# Designing an antibody Fv against UPF0235 protein PAM7971_00148

How can an antibody grip a surface where small and greasy side chains lie among charged ones and exposed backbone? Burying the polar groups costs them their water, so shape and chemistry must be matched together. That is the problem posed by this site on UPF0235 protein PAM7971_00148 from Rhodobacterales.

Target sequence, possibly one domain of the protein: MSNTALSDKDKLQADLRAAVQENTVHVRVTPKASRNAVLMQDGAVRVYVTCVPENGKATKEVVKLLAKTLGVSKSQIALLRGAISRDKVFQITGL

Starting Fv: VH: QVQLVQSGAEVKKPGASVKVSCKASGYTFTLSFLHWVRQAPGQGLEWMGYIFPGDDIIKYNEKFRGKATMTSDTSASTAYMELSSLRSDDTAVYYCARQDDQSPSMDYWGQGTTVTVSS VL: DIVMTQSPSTLSASVGDRVTITCKASQDIKNYLAWYQQKPGKAPKLLISDASKLQSGVPSRFSGSGSGTEFTLTISSLQPDDFATYFCQQLGTVPTTFGQGTKLEIK

All structures and binding effects here come from computation, not experiment. Numbering is sequential along each chain rather than by an antibody scheme. Each variant is made from and compared with the baseline, the best design so far.

1. Q: In heavy-chain CDR-H2, Gly54 grazes target Asn55 and Ile57 rests against target Lys60. What do G54I and I57V do? A: Predicted affinity falls sharply, and no reliable complex emerges. A bulky, branched residue at 54 may crowd the loop, or valine may reach too little of the target.

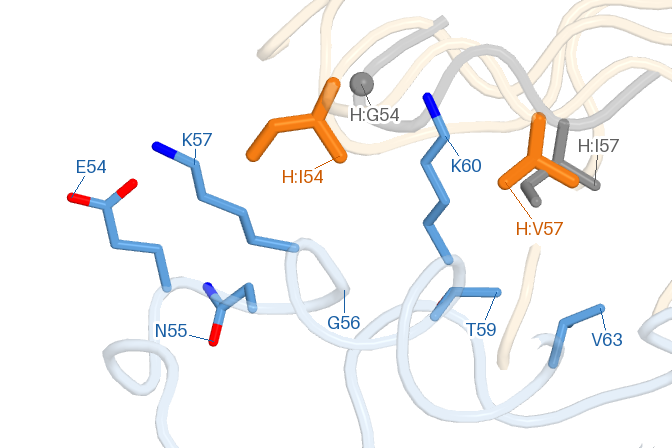
Heavy-chain G54I and I57V near target Asn55, Gly56 and Lys60, with old side chains gray, new ones orange and target residues blue. Each close-up shows one of several predicted models, with close polar atoms joined by dashes; a bond that most other predictions lack is treated as absent in the text.

2. Q: Heavy-chain Phe33 in CDR-H1 touches target Leu79 and Ala83, while heavy-chain Ser105 in CDR-H3 has no steady partner. How do F33I and S105E fare? A: The variant is predicted to bind far worse. Its placement is uncertain, so contacts cannot say whether the new shape or the new charge is responsible.

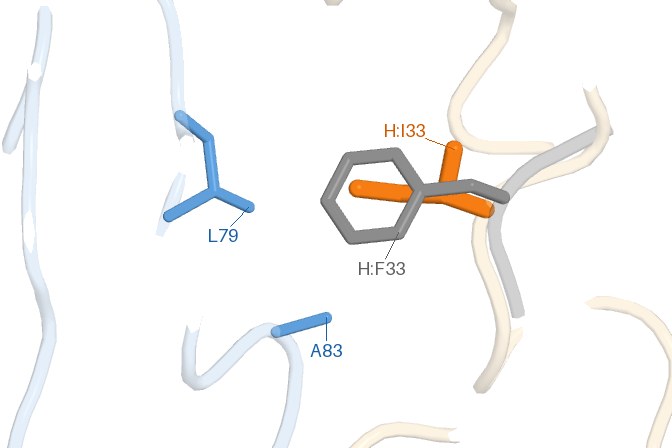
Heavy-chain F33I beside target Leu79 and Ala83.

3. Q: Heavy-chain Leu31 lies against target Asn55 and Ile84, and heavy-chain Phe52 against target Gly56 and Ala83. What follows from L31N and F52N? A: The pair is expected to hurt badly. No clear binding mode appears, perhaps because small, polar asparagine cannot replace a ring covering two small target residues.

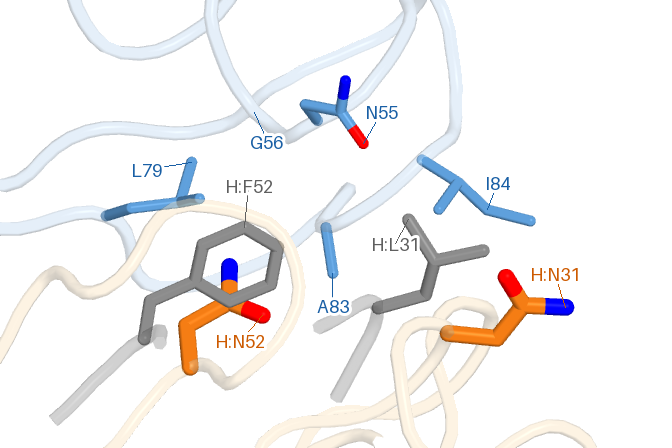
Heavy-chain L31N and F52N with target Asn55, Gly56, Ala83 and Ile84.

4. Q: What if heavy-chain L31N, at that same Asn55 and Ile84 contact, comes with light-chain G92R, where the CDR-L3 glycine only brushes target Leu80 and Gln91? A: Predicted affinity rises, and both changes enter the baseline. Heavy-chain Asn31 still touches target Ile84, and light-chain Arg92 forms a salt bridge with target Glu22, a plausible source of the gain. The result also points to F52N as the main problem in variant 3.

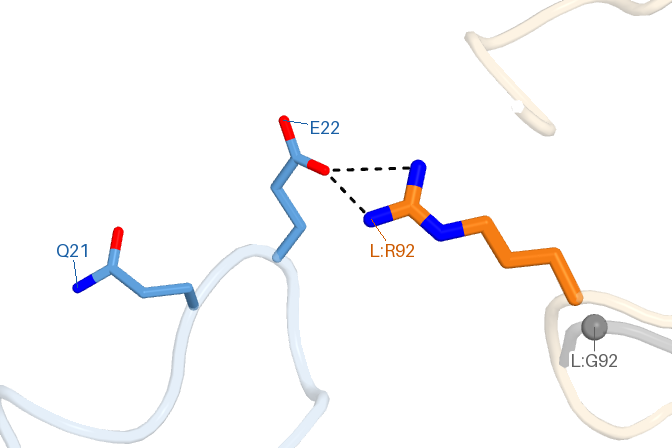
Light-chain G92R near target Gln21 and Glu22.

5. Q: Heavy-chain Phe33 now covers the target strand from Leu79 to Arg81, and heavy-chain Gln99 hydrogen-bonds to target Leu80's backbone. What comes of F33R and Q99D? A: They are predicted to be very damaging. The arginine bonds to the backbone of target Leu79 and Leu80, but the aspartate finds no lasting contact, and heavy-chain Asp101 loses two hydrogen bonds. The new bonds probably cannot repay the cost of burying charges.

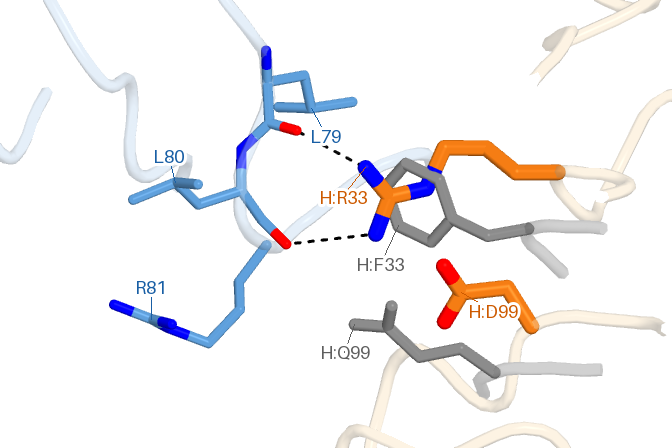
Heavy-chain F33R and Q99D along target Leu79, Leu80 and Arg81.

6. Q: Heavy-chain Thr30 skims target Ile84, while heavy-chain Asp101 hydrogen-bonds to the target loop backbone from Gly82 to Ile84. What about T30D and D101N? A: Predicted affinity drops steeply, leaving no dependable structure. A carboxylate can accept bonds from several backbone NH groups, which neutral asparagine may do less well, although T30D could also contribute.

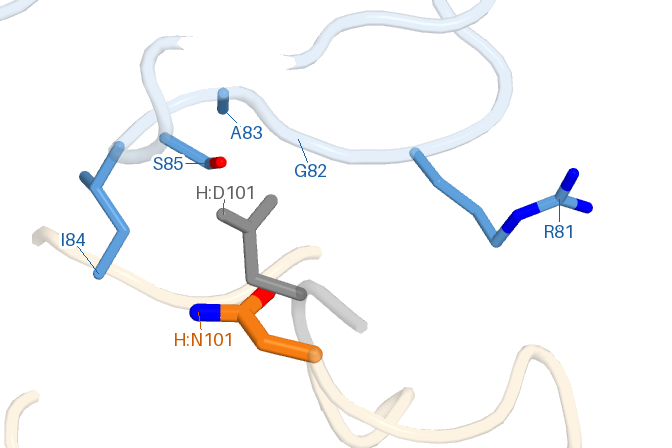
Heavy-chain D101N, laid onto the baseline's pose, beside target Gly82, Ala83 and Ile84.

7. Q: Heavy-chain Phe33 lies on target Leu79 to Arg81, and heavy-chain Gln102 just reaches target Arg81, Gly82 and Ser85. How do F33L and Q102S compare? A: This variant is predicted to bind better and becomes the baseline. The leucine only grazes the strand and the serine has no steady partner, but heavy-chain Asp55 gains contacts with target Lys57 and Lys60 as heavy-chain Asp101 loses some elsewhere. The Fv may settle differently, since local contacts do not explain the gain.

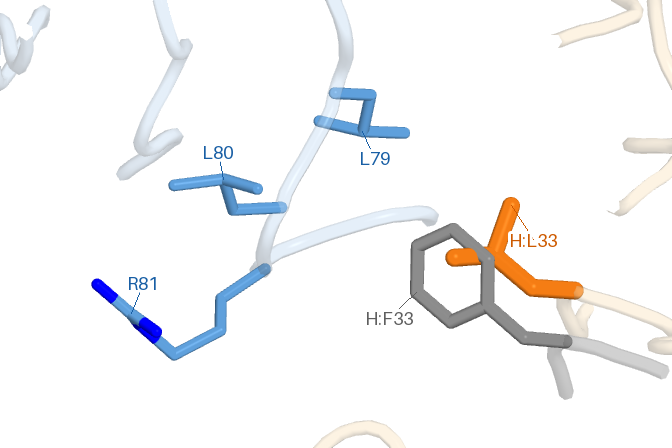
Heavy-chain F33L facing target Leu79, Leu80 and Arg81.

8. Q: Heavy-chain Asn31 touches target Ile84, and heavy-chain Phe52 sits on target Gly56, Thr59 and Ala83. What do N31G and F52W bring? A: The variant is far inferior by the score and cannot be placed with confidence. Tryptophan may be too large here, and glycine gives up a contacting side chain.

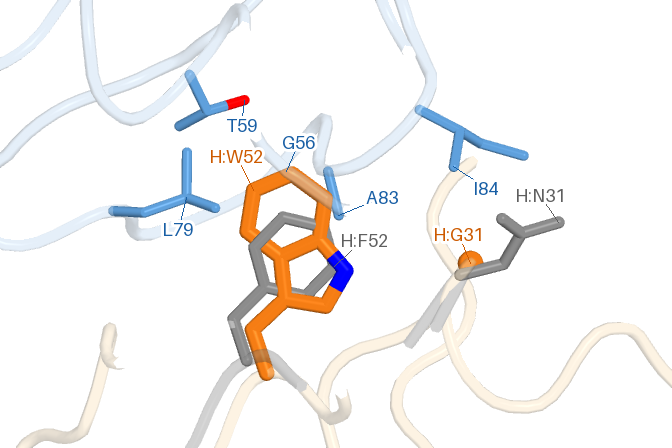
Heavy-chain N31G and F52W near target Gly56, Thr59, Ala83 and Ile84.

9. Q: Heavy-chain Tyr50 hydrogen-bonds to target Leu79's backbone, close to heavy-chain Phe52 on target Gly56, Thr59 and Ala83. What happens with Y50W and F52L? A: Predicted binding is much weaker, with no settled arrangement. Losing the tyrosine hydroxyl, the flat phenyl ring or both is a likely cause.

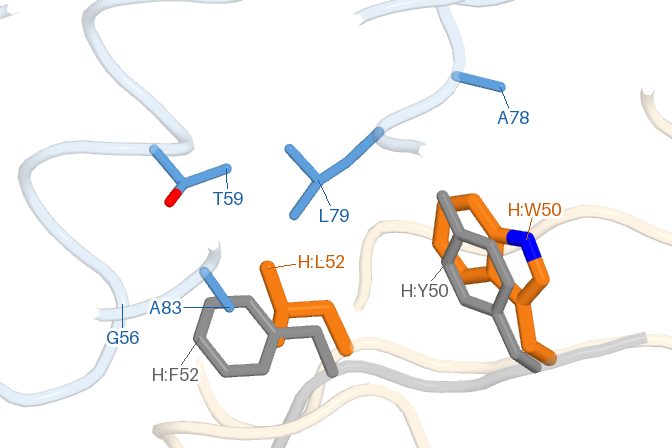
Heavy-chain Y50W and F52L with target Gly56, Thr59, Leu79 and Ala83.

10. Q: Heavy-chain Ser102 has no steady contact, and light-chain Arg92 pairs with target Glu22. What does reverting them through S102Q and R92G do? A: Predicted affinity falls, so the baseline stands. The glutamine finds no partner and the arginine's salt bridge disappears, although light-chain Lys30 takes up target Glu22. This suggests that the arginine is useful, without isolating it.

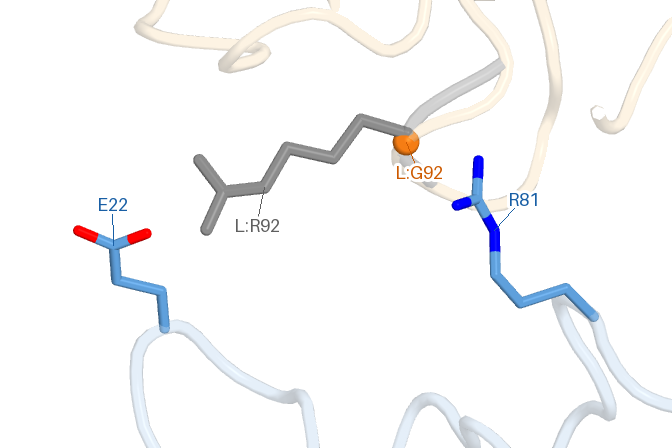
Light-chain R92G with target Glu22 and Arg81.

11. Q: Light-chain Tyr32 in CDR-L1 leans on target Arg81. Light-chain Val94 touches target Leu80 and bonds through its own backbone to target Gln91. How do Y32Q and V94H fare? A: They are expected to hurt greatly, and the complex is poorly defined. The more polar replacements may cover the target's leucine and arginine less well.

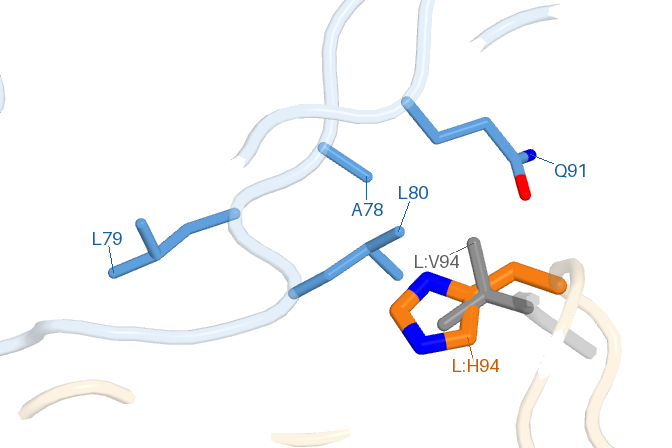
Light-chain V94H near target Ala78, Leu80 and Gln91.

12. Q: Light-chain Leu91 bonds through its backbone to target Arg81. What if L91Y accompanies light-chain V94S, at the valine contacting target Leu80 and Gln91? A: Predicted affinity again falls a long way, without a trustworthy structure. Tyrosine might crowd CDR-L3, while serine offers little nonpolar surface.

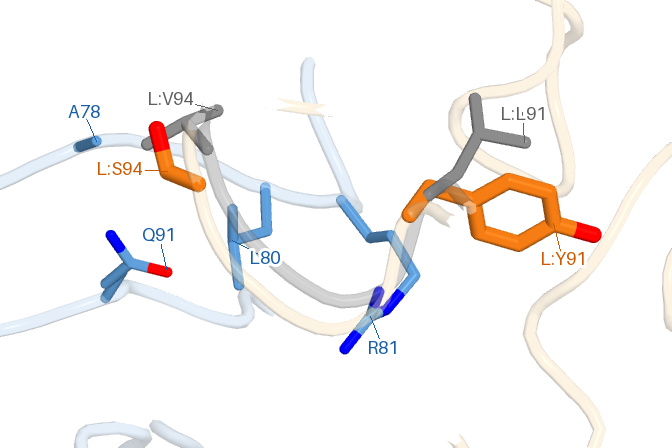
Light-chain L91Y and V94S, laid onto the baseline's pose, near target Leu80, Arg81 and Gln91.

13. Q: Heavy-chain Asp55 meets target Gly56, Lys57 and Lys60, and heavy-chain Phe52 covers target Gly56, Thr59 and Ala83. What results from F52L and D55K? A: The variant is predicted to bind far worse, and its position is unresolved. A lysine beside two target lysines is probably repelled, and the lost ring may add to the harm.

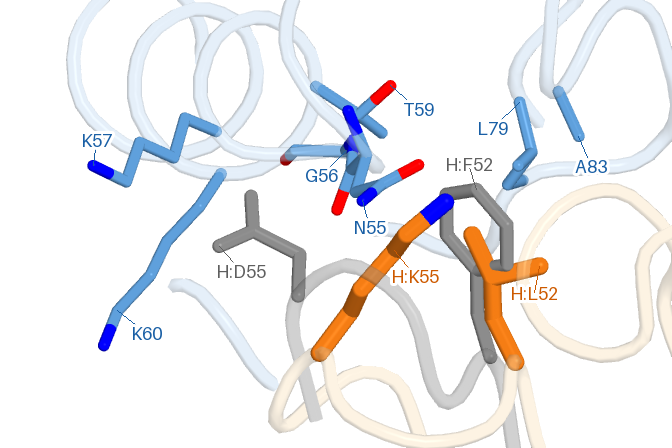
Heavy-chain F52L and D55K beside target Gly56, Lys57, Lys60 and Ala83.

14. Q: With heavy-chain Asn31 on target Ile84 and heavy-chain Phe52 on target Gly56, Thr59 and Ala83, what do N31L and F52W do? A: They are predicted to be severely damaging, and no convincing complex forms. Leucine occupies position 31 in the starting design, so suspicion falls on the tryptophan shared with variant 8.

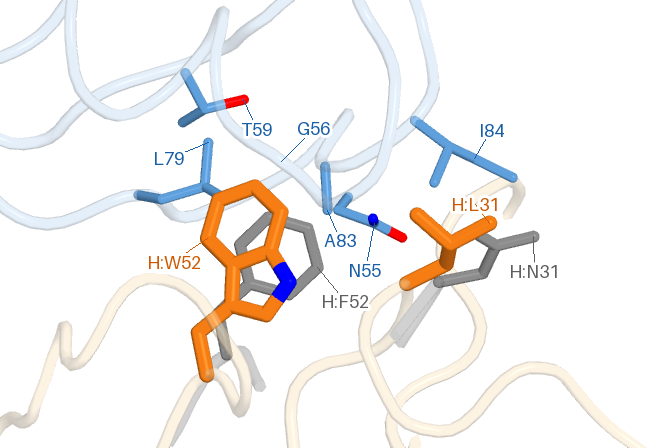
Heavy-chain N31L and F52W near target Asn55, Gly56, Ala83 and Ile84.

15. Q: Heavy-chain Tyr50 bonds to target Leu79's backbone, and heavy-chain Gly54 brushes target Asn55 and Gly56. What about Y50V and G54S? A: The pair is much inferior by the score, with an uncertain binding mode. Valine cannot supply the tyrosine's hydrogen bond, a likely cost, though the serine's share is unknown.

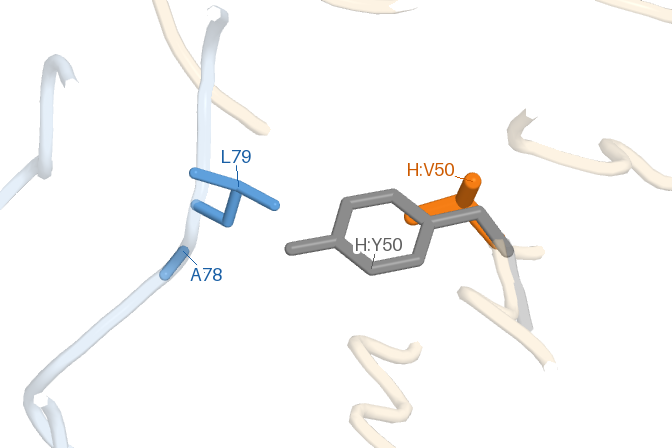
Heavy-chain Y50V, laid onto the baseline's pose, beside target Ala78 and Leu79.

16. Q: Heavy-chain Phe52 and Asp55 together contact target Gly56, Lys57, Thr59, Lys60 and Ala83. How do F52Y and D55L turn out? A: The variant is predicted to bind worse. The tyrosine keeps the ring's contacts, reaches target Leu79 and bonds to target Ala83's backbone. The leucine touches target Gly56 and Lys60 but lacks the aspartate's charge and hydrogen bond, which may outweigh those additions.

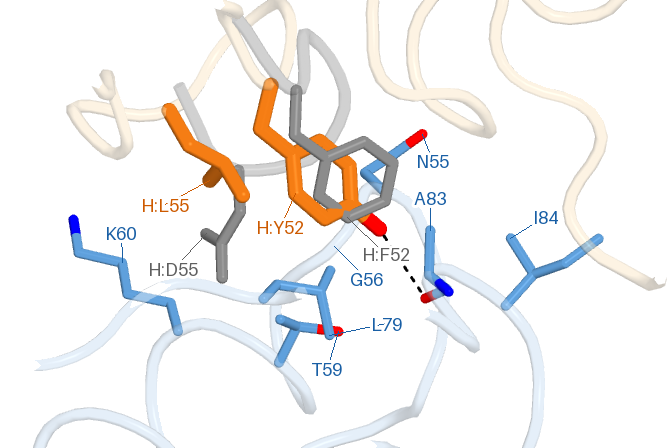
Heavy-chain F52Y and D55L with target Gly56, Lys60, Leu79 and Ala83.

17. Q: Heavy-chain Gly54 grazes target Asn55 and Gly56, and heavy-chain Ile57 now rests on target Thr59. What do G54A and I57L do? A: Predicted affinity rises, and both changes are kept. The alanine meets target Gly56, while the leucine spans target Thr59, Lys60 and Val63 in the helix and Leu79 in the strand. Set against variant 1, this suggests that exact size and branching matter more than greasiness alone.

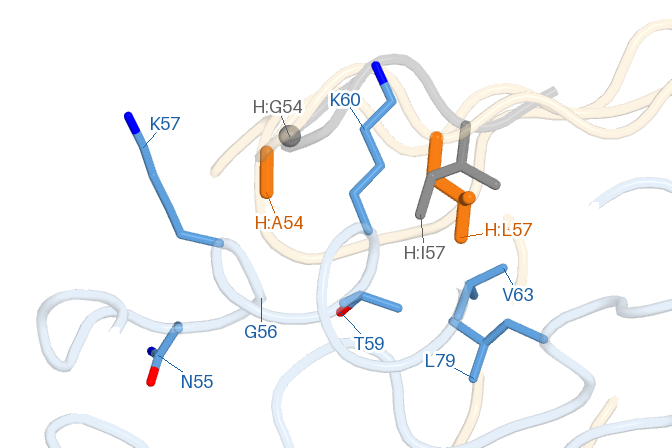
Heavy-chain G54A and I57L near target Gly56, Thr59, Lys60, Val63 and Leu79.

Variant 17 is the best design overall and is predicted to bind far better than the start, with a confidently modelled interface. It carries heavy-chain L31N, F33L, G54A, I57L and Q102S, plus light-chain G92R.

Final Fv: VH: QVQLVQSGAEVKKPGASVKVSCKASGYTFTNSLLHWVRQAPGQGLEWMGYIFPADDLIKYNEKFRGKATMTSDTSASTAYMELSSLRSDDTAVYYCARQDDSSPSMDYWGQGTTVTVSS VL: DIVMTQSPSTLSASVGDRVTITCKASQDIKNYLAWYQQKPGKAPKLLISDASKLQSGVPSRFSGSGSGTEFTLTISSLQPDDFATYFCQQLRTVPTTFGQGTKLEIK

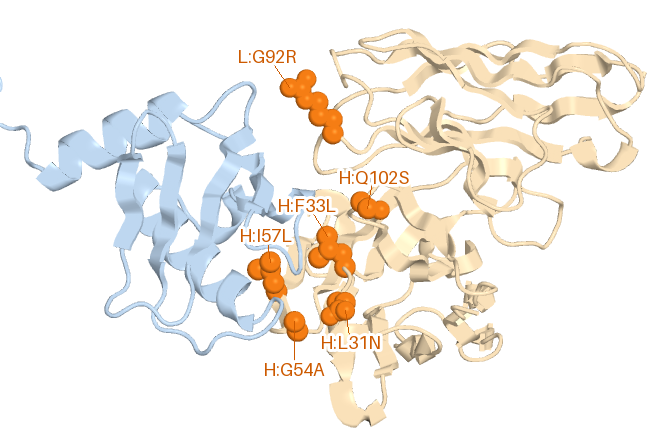
The final complex, with the target pale blue, the binder pale orange and side chains that differ from the start as orange spheres.

What does this target want from a binder? The predictions favor hydrogen bonds to its exposed backbone, with heavy-chain Tyr50, Gln99 and Asp101 addressing the target stretch from Leu79 to Ala83. They also favor complementary charges, placing heavy-chain Asp55 by the target's helix lysines and light-chain Arg92 by target Glu22.

Around these, the preferred packing comes from phenylalanine at heavy-chain 52, a residue as small as alanine at 54 and leucine at 57, with light-chain Tyr32 and Val94 covering target Arg81 and Leu80. Heavy-chain 31 can be polar, and 33 need not be aromatic.

The predictions disfavor tryptophan or a nonaromatic residue at heavy-chain 52, loss of the acids at 55 and 101, replacement of Tyr50, and new charges at 33 and 99. Because every variant carries two changes, each single-position preference remains an inference.